# Residue replacements in a minibinder against a DUF6306 protein

The target is a DUF6306 domain-containing protein from Burkholderiales.

Target sequence: MSPQEVPAALNELLEAERAGAWVARQSASEAGDAAMKALLQDIQHDEVRWCGMLMRAVSTLGGEPSSAVGDFRRKALAIEDLHERLVFLNKGQAWVVRRLERLIPEVGHAEVRAELEAMLAAHRHNIARAEAL

Starting binder sequence: SVRERILAAAILLKEAYIRNGGKLPTFDEAEAFVKKNGNLTEEDVAEVSDFEEIIFEILYYIPAGMPDSAIRRRVLR

This is the structural model for those sequences.
Amino acid sequence: MSPQEVPAALNELLEAERAGAWVARQSASEAGDAAMKALLQDIQHDEVRWCGMLMRAVSTLGGEPSSAVGDFRRKALAIEDLHERLVFLNKGQAWVVRRLERLIPEVGHAEVRAELEAMLAAHRHNIARAEAL
Amino acid sequence: SVRERILAAAILLKEAYIRNGGKLPTFDEAEAFVKKNGNLTEEDVAEVSDFEEIIFEILYYIPAGMPDSAIRRRVLR
Repeated sequence: MSPQEVPAALNELLEAERAGAWVARQSASEAGDAAMKALLQDIQHDEVRWCGMLMRAVSTLGGEPSSAVGDFRRKALAIEDLHERLVFLNKGQAWVVRRLERLIPEVGHAEVRAELEAMLAAHRHNIARAEAL
Repeated sequence: SVRERILAAAILLKEAYIRNGGKLPTFDEAEAFVKKNGNLTEEDVAEVSDFEEIIFEILYYIPAGMPDSAIRRRVLR
């Protein structure tokens, strides 16, 4: 992976996390079930945290942090059924996991790599929680 | 202006984040904080069409370590 490809991959993740945070917040506001609402609020909080980390990581590696929001937001919010939307959101989280698994070995910067590993672990945890509902 | 009051409240939120050892508030907590510390009425909030987007972006900017000038540019835009 060329040096320029890592910041682009981080920005792709950043755009996805922005979308996921918005979708999780909107979905939490619609949720009537307390367990589902709490999970969606936790996902929203986590994904905002990872947006901040990814912006910092892109800058640290000499890139320009994207200001865009991933198309996932539009696609997810078009799903009116909340349970179907949660399934779609969870597939989005799985996509992030696969991207992180590919990206992390390519990141030479130790501190950025450690943050991405924390992000990976947090996504795996939230996926397991969503599957247990 | 309403946006200037939002900006002042966002700076206070950043200061609170730093004092609390980097504990990021939830969206609802941040929204309530900004409404309270900006003395925002329902009419004030309705006048800012991108209010929720501003709350999200403040929550991104704070842990990213963005300077106050970047927060200012977003809120006053």

All structures and binding effects described here are predicted by computation, and none is measured experimentally.

## Step 1. Phe27Gln, Phe56Glu and Tyr60Met

Predicted binding is reduced by Phe27Gln in binder helix 2 together with Phe56Glu and Tyr60Met in helix 4. Three aromatic rings are removed, but neither design has a reliable placement on the target, so contacts cannot explain the result. The starting design remains the parent sequence.

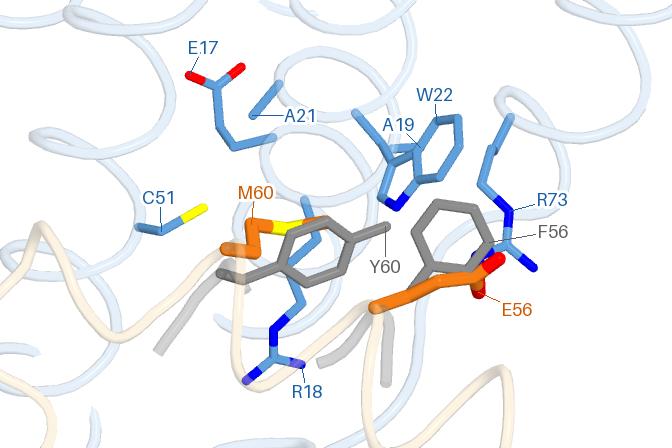
Tyr60Met and Phe56Glu (old side chains gray, new orange) near target Arg18, Ala21, Trp22 and Cys51 (blue), with the old binder overlaid on the new pose. Dashes in these pictures mark polar contacts in a single prediction; a bond that most other predictions lack is treated as absent in the text.

## Step 2. Ala9Gly

Ala9Gly, in helix 1, is computed to be unfavorable and is discarded. Glycine may destabilize the helix, although the binding mode is too uncertain to interpret.

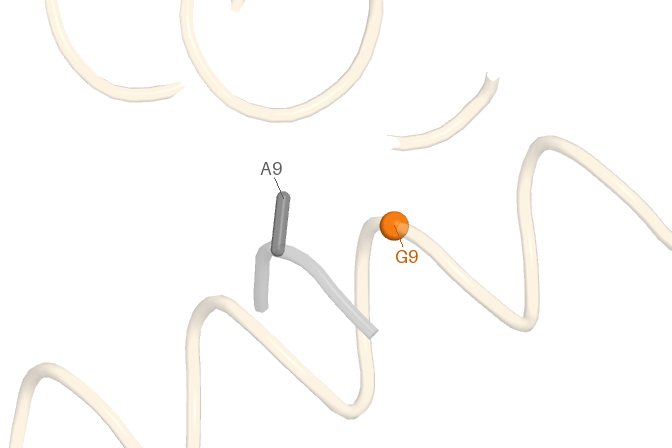
Ala9Gly, with no target residue near enough to draw.

## Step 3. Leu24His

With the loop replacement Leu24His, predicted affinity falls. The side chain becomes more polar, but there are no dependable contacts to compare. Leucine stays.

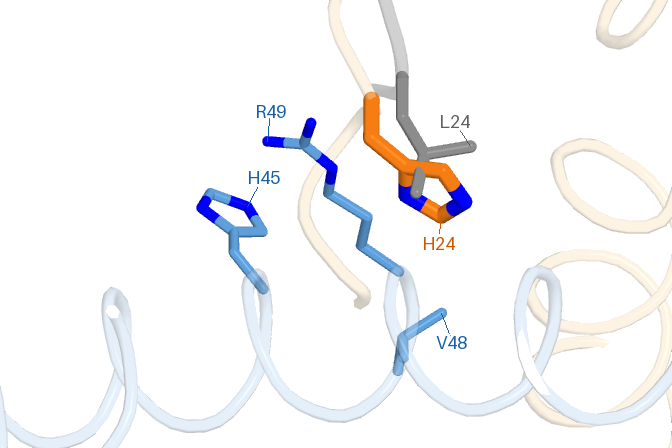
Leu24His with target His45, Val48 and Arg49.

## Step 4. Ala64Leu

Ala64Leu, in helix 4, is expected to reduce affinity. The added nonpolar bulk leaves the binder's placement unresolved, and the parent sequence stands.

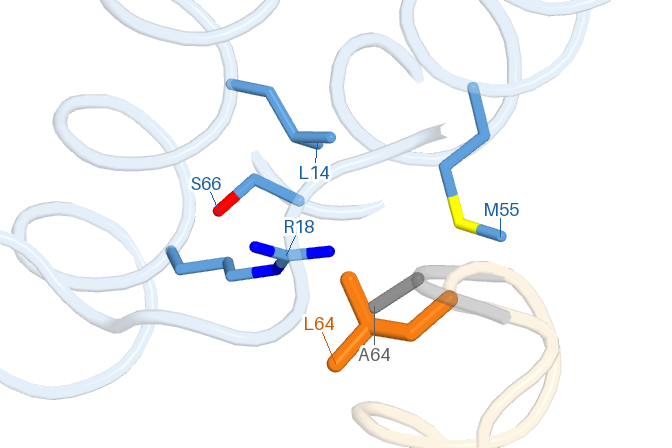
Ala64Leu near target Leu14, Arg18 and Met55, with the old binder superposed on the new pose.

## Step 5. Phe56Tyr and Leu59Trp

Predicted affinity is lower with Phe56Tyr and Leu59Trp. Both enlarge side chains in helix 4 without establishing a credible binding mode, and neither is kept.

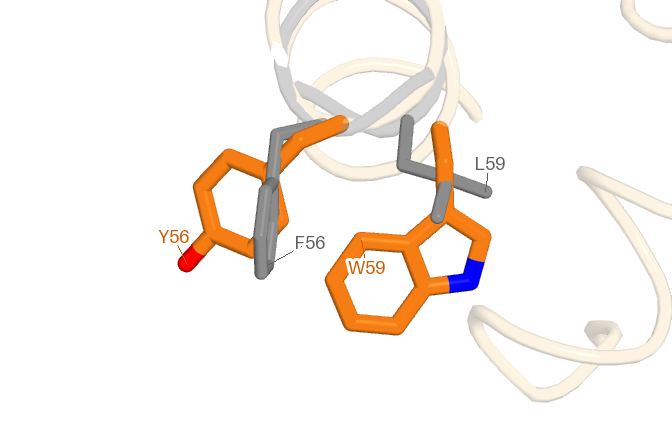
Phe56Tyr and Leu59Trp, with the old binder overlaid on the new pose and no target residue nearby.

## Step 6. Phe56Met and Ala64Glu

Pairing Phe56Met with Ala64Glu is computed to be unfavorable. Helix 4 loses a ring and gains a charge, but the complex remains too poorly defined to suggest a cause. Both are dropped.

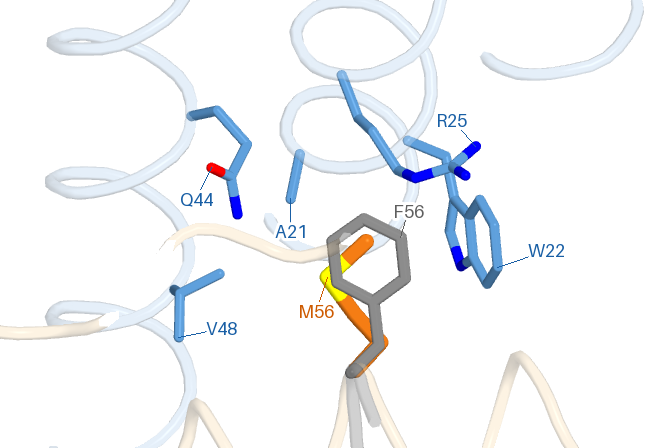
Phe56Met with target Ala21, Trp22, Arg25, Gln44 and Val48.

## Step 7. Pro63Ala

With Pro63Ala in helix 4, predicted binding is greatly improved. The binder now adopts a well-defined position, with the backbone of Ala63 hydrogen-bonded to target Arg56. Proline restricts the backbone and lacks an amide hydrogen, so alanine plausibly lets this part of the helix take a shape that fits the target. This design becomes the parent sequence.

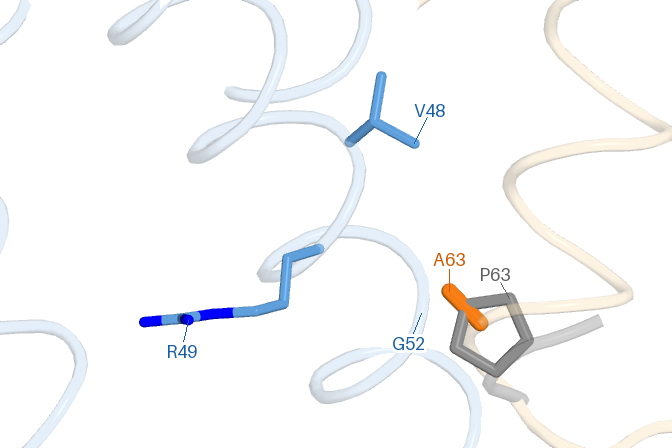
Pro63Ala with target Val48, Arg49 and Gly52.

## Step 8. Pro25Tyr, Phe27Trp and Ala64Glu

Predicted affinity falls sharply on combining Pro25Tyr, Phe27Trp and Ala64Glu. In the binder loop, Pro25 grazes target His45, whereas tyrosine finds no lasting partner. Trp27 extends packing from target Arg25 to Ala21, Trp22 and Gln44, and Glu64 trades target Met55 for a salt bridge with Arg56.

Other contacts shift too: binder Leu24 loses target His45 and Val48, while binder Phe56 gains Arg18 and loses Arg25. This suggests a displaced binder, though no single cause is isolated. The set is rejected.

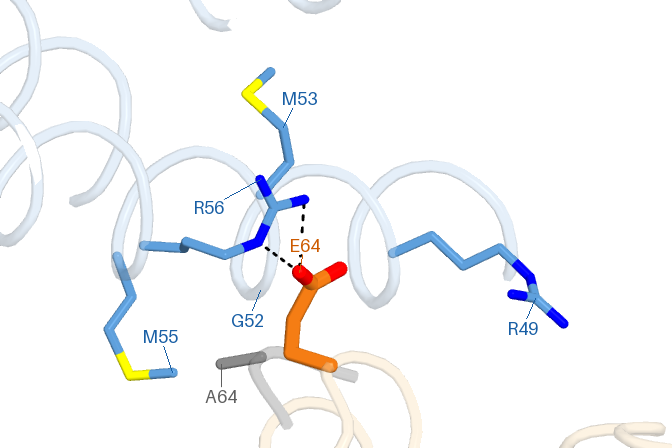
Ala64Glu with target Gly52, Met55 and Arg56.

## Step 9. Phe27His and Phe56Tyr

Phe27His with Phe56Tyr is expected to reduce affinity substantially. Both positions keep their packing, while His27 adds a hydrogen bond to target Arg25 and Tyr56 adds one to the backbone of target Ala21. These bonds may not repay the cost of removing water from the new polar groups. Both phenylalanines are retained.

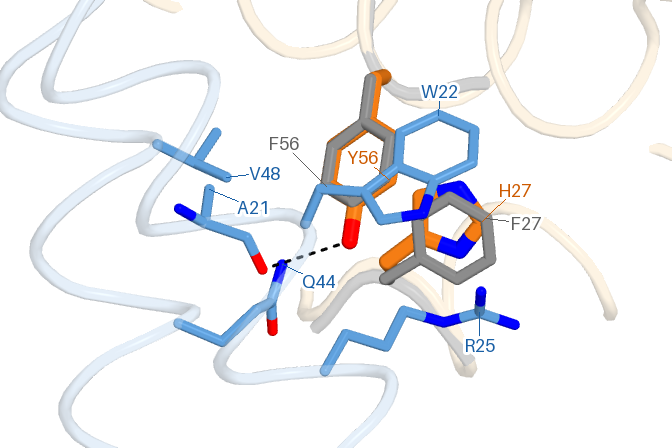
Phe56Tyr and Phe27His with target Ala21, Trp22, Arg25, Gln44 and Val48.

## Step 10. Ala64Glu

Ala64Glu alone is computed to be strongly unfavorable. Alanine lies against target Gly52 and Met55. Glutamate keeps these contacts and adds packing and a backbone hydrogen bond with target Arg56, but binder Leu24 loses target Val48. The surface at a helical glycine allows close approach, which probably suits a methyl group better than a long, charged side chain. Alanine stays.

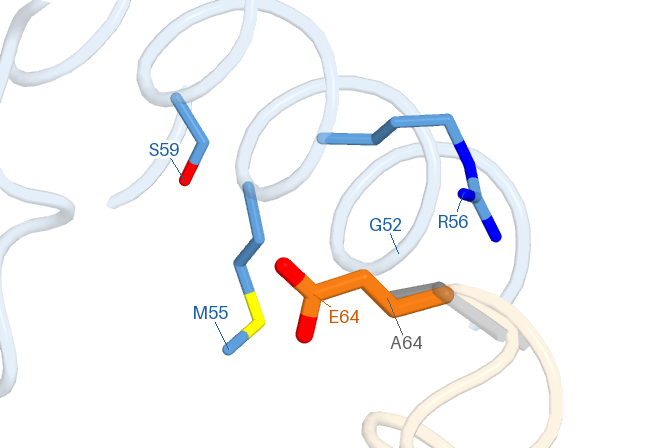
Ala64Glu with target Gly52, Met55, Arg56 and Ser59.

## Step 11. Phe27Ile and Glu52Gln

Predicted binding is reduced by Phe27Ile with Glu52Gln in helix 4. Ile27 still meets target Arg25 and also reaches Gln44. Gln52 stays against target Trp22 but, being neutral, gives up the salt bridge to Arg25. Either the missing charge or the missing ring could be responsible, and the parent sequence is unchanged.

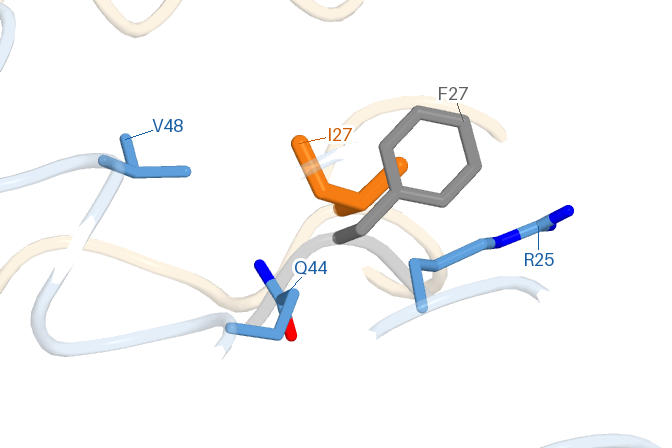
Phe27Ile with target Arg25, Gln44 and Val48.

## Step 12. Phe27Glu, Glu53Leu and Tyr60Trp

Together, Phe27Glu, Glu53Leu and Tyr60Trp give much lower predicted affinity. Glu27 gains a salt bridge to target Arg25 and a hydrogen bond to Gln44. In helix 4, Leu53 preserves contact with target Trp22, which binder Trp60 and Glu57 now also reach as Glu52 loses it. Crowding around this tryptophan or partial burial of Glu27 might outweigh the gains, but the contacts do not settle the matter. None of the replacements is kept.

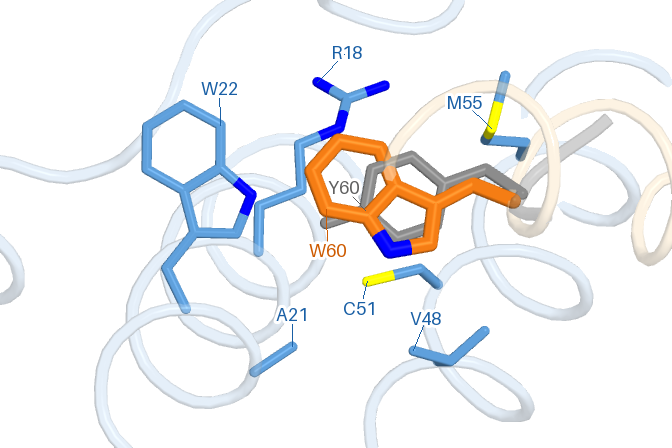
Tyr60Trp with target Arg18, Trp22, Val48 and Cys51.

## Step 13. Ala16Asp, Tyr60Phe and Met66Lys

Predicted affinity rises with Ala16Asp, Tyr60Phe and Met66Lys. Binder position 16, in helix 1, has no persistent target contact in either form, and loop position 66 only brushes target Met55. Phe60 rests on target Arg18, Val48 and Cys51, as tyrosine does. Shedding a hydroxyl may suit this largely nonpolar patch, but the unchanged contacts single out no replacement. All three enter the parent sequence.

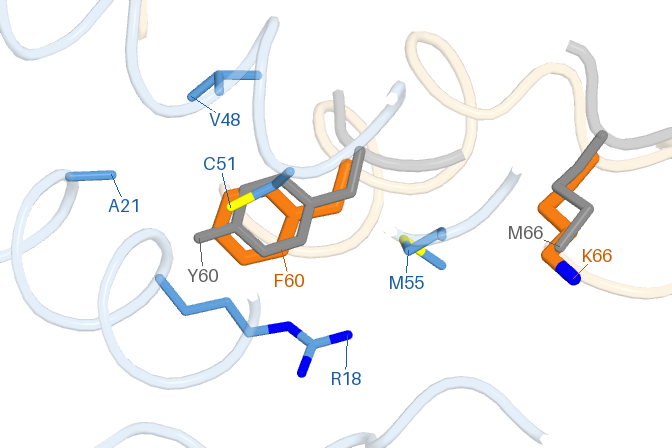
Tyr60Phe and Met66Lys with target Arg18, Val48, Cys51 and Met55.

## Step 14. Pro25Ser, Phe27Asp and Ala64His

The combination of Pro25Ser, Phe27Asp and Ala64His is computed to be highly unfavorable. In the parent sequence, Phe27 engages target Arg25 and Gln44, and Ala64 meets target Gly52 and Met55; the variant can no longer be placed reliably. Ring loss at 27 and bulk at 64 are plausible contributors. The set is discarded.

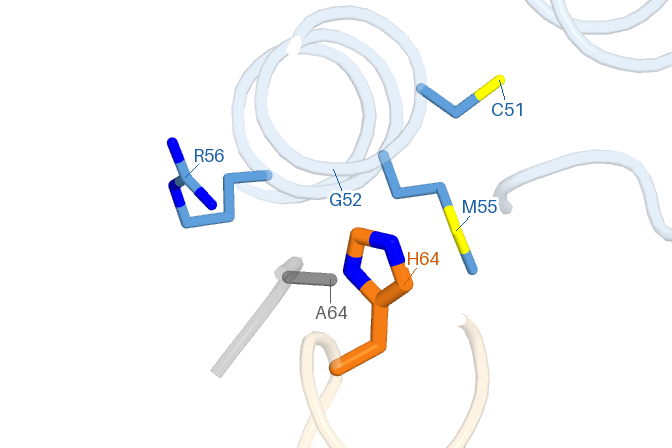
Ala64His with target Cys51, Gly52, Met55 and Arg56.

## Step 15. Ile54Leu and Glu57Pro

Ile54Leu and Glu57Pro, both in helix 4, are together expected to enhance affinity. Neither position holds a target contact before or after. Elsewhere, binder Phe27 gains packing on target Trp22, and binder Asp28 and Glu53 form salt bridges with target Arg25 and Arg73, respectively. Binder Leu24 releases His45, and binder Glu52 releases Trp22. The effect appears indirect, perhaps through a change in helix shape or packing. Both are carried forward.

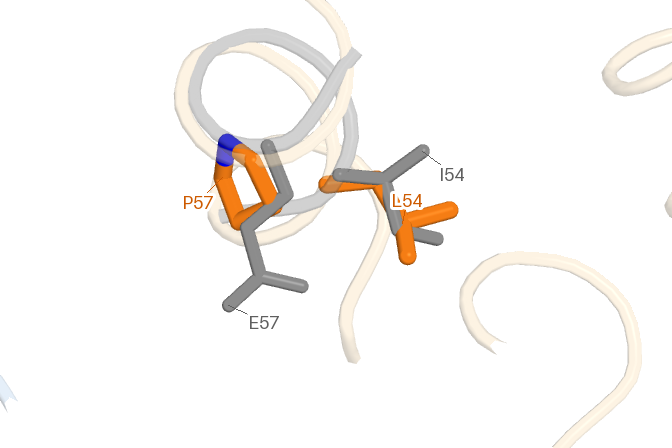
Glu57Pro and Ile54Leu, with no target residue near enough to draw.

## Step 16. Glu53Met

With Glu53Met, predicted affinity is much lower. Methionine still lies against target Trp22 but cannot form the salt bridge to Arg73. Binder Phe27 also loses Trp22, although binder Leu24 recovers its backbone hydrogen bond to target His45. The negative charge at 53 therefore seems to supply something that packing alone does not, and glutamate is retained.

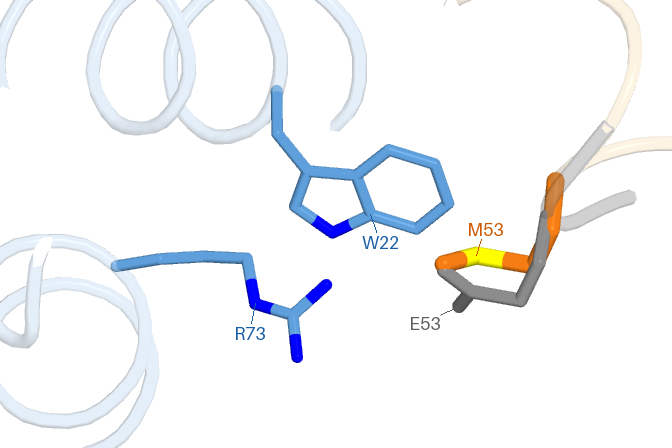
Glu53Met with target Trp22 and Arg73.

## Final design and target preferences

The best design comes from step 15 and carries Ala16Asp, Ile54Leu, Glu57Pro, Tyr60Phe, Pro63Ala and Met66Lys. Its interface is confidently modelled, and predicted binding is greatly improved over the start.

Final binder sequence: SVRERILAAAILLKEDYIRNGGKLPTFDEAEAFVKKNGNLTEEDVAEVSDFEELIFPILFYIAAGKPDSAIRRRVLR

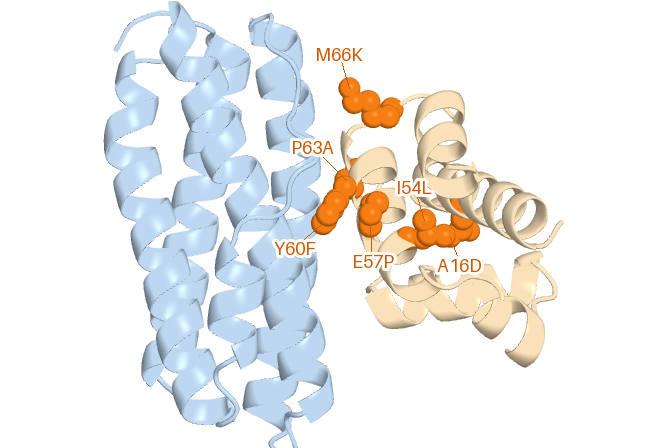
The final complex, with the target pale blue, the binder pale orange and side chains that differ from the start as orange spheres.

The predictions favor an aromatic center built from binder Phe27, Phe56 and Phe60, covering the target helices around Arg18, Ala21, Trp22, Arg25, Val48 and Cys51. Binder Leu24 and Tyr61 extend the packing at target Val48 and Met55. Acidic side chains complement the target's arginines, with Asp28 facing Arg25 and, on firmer evidence, Glu53 facing Arg73. Alanine is favored at binder position 63, whose backbone bonds to target Arg56, and at 64, beside target Gly52 and Met55.

The predictions disfavor proline at 63, glutamate and possibly other large side chains at 64, and loss of the charge at 53. Replacing Phe27 or Phe56 also appears costly, although this is tested only in combinations. Extra hydrogen bonds or salt bridges do not by themselves ensure higher predicted affinity, particularly where they place polar groups at the nonpolar positions of the interface.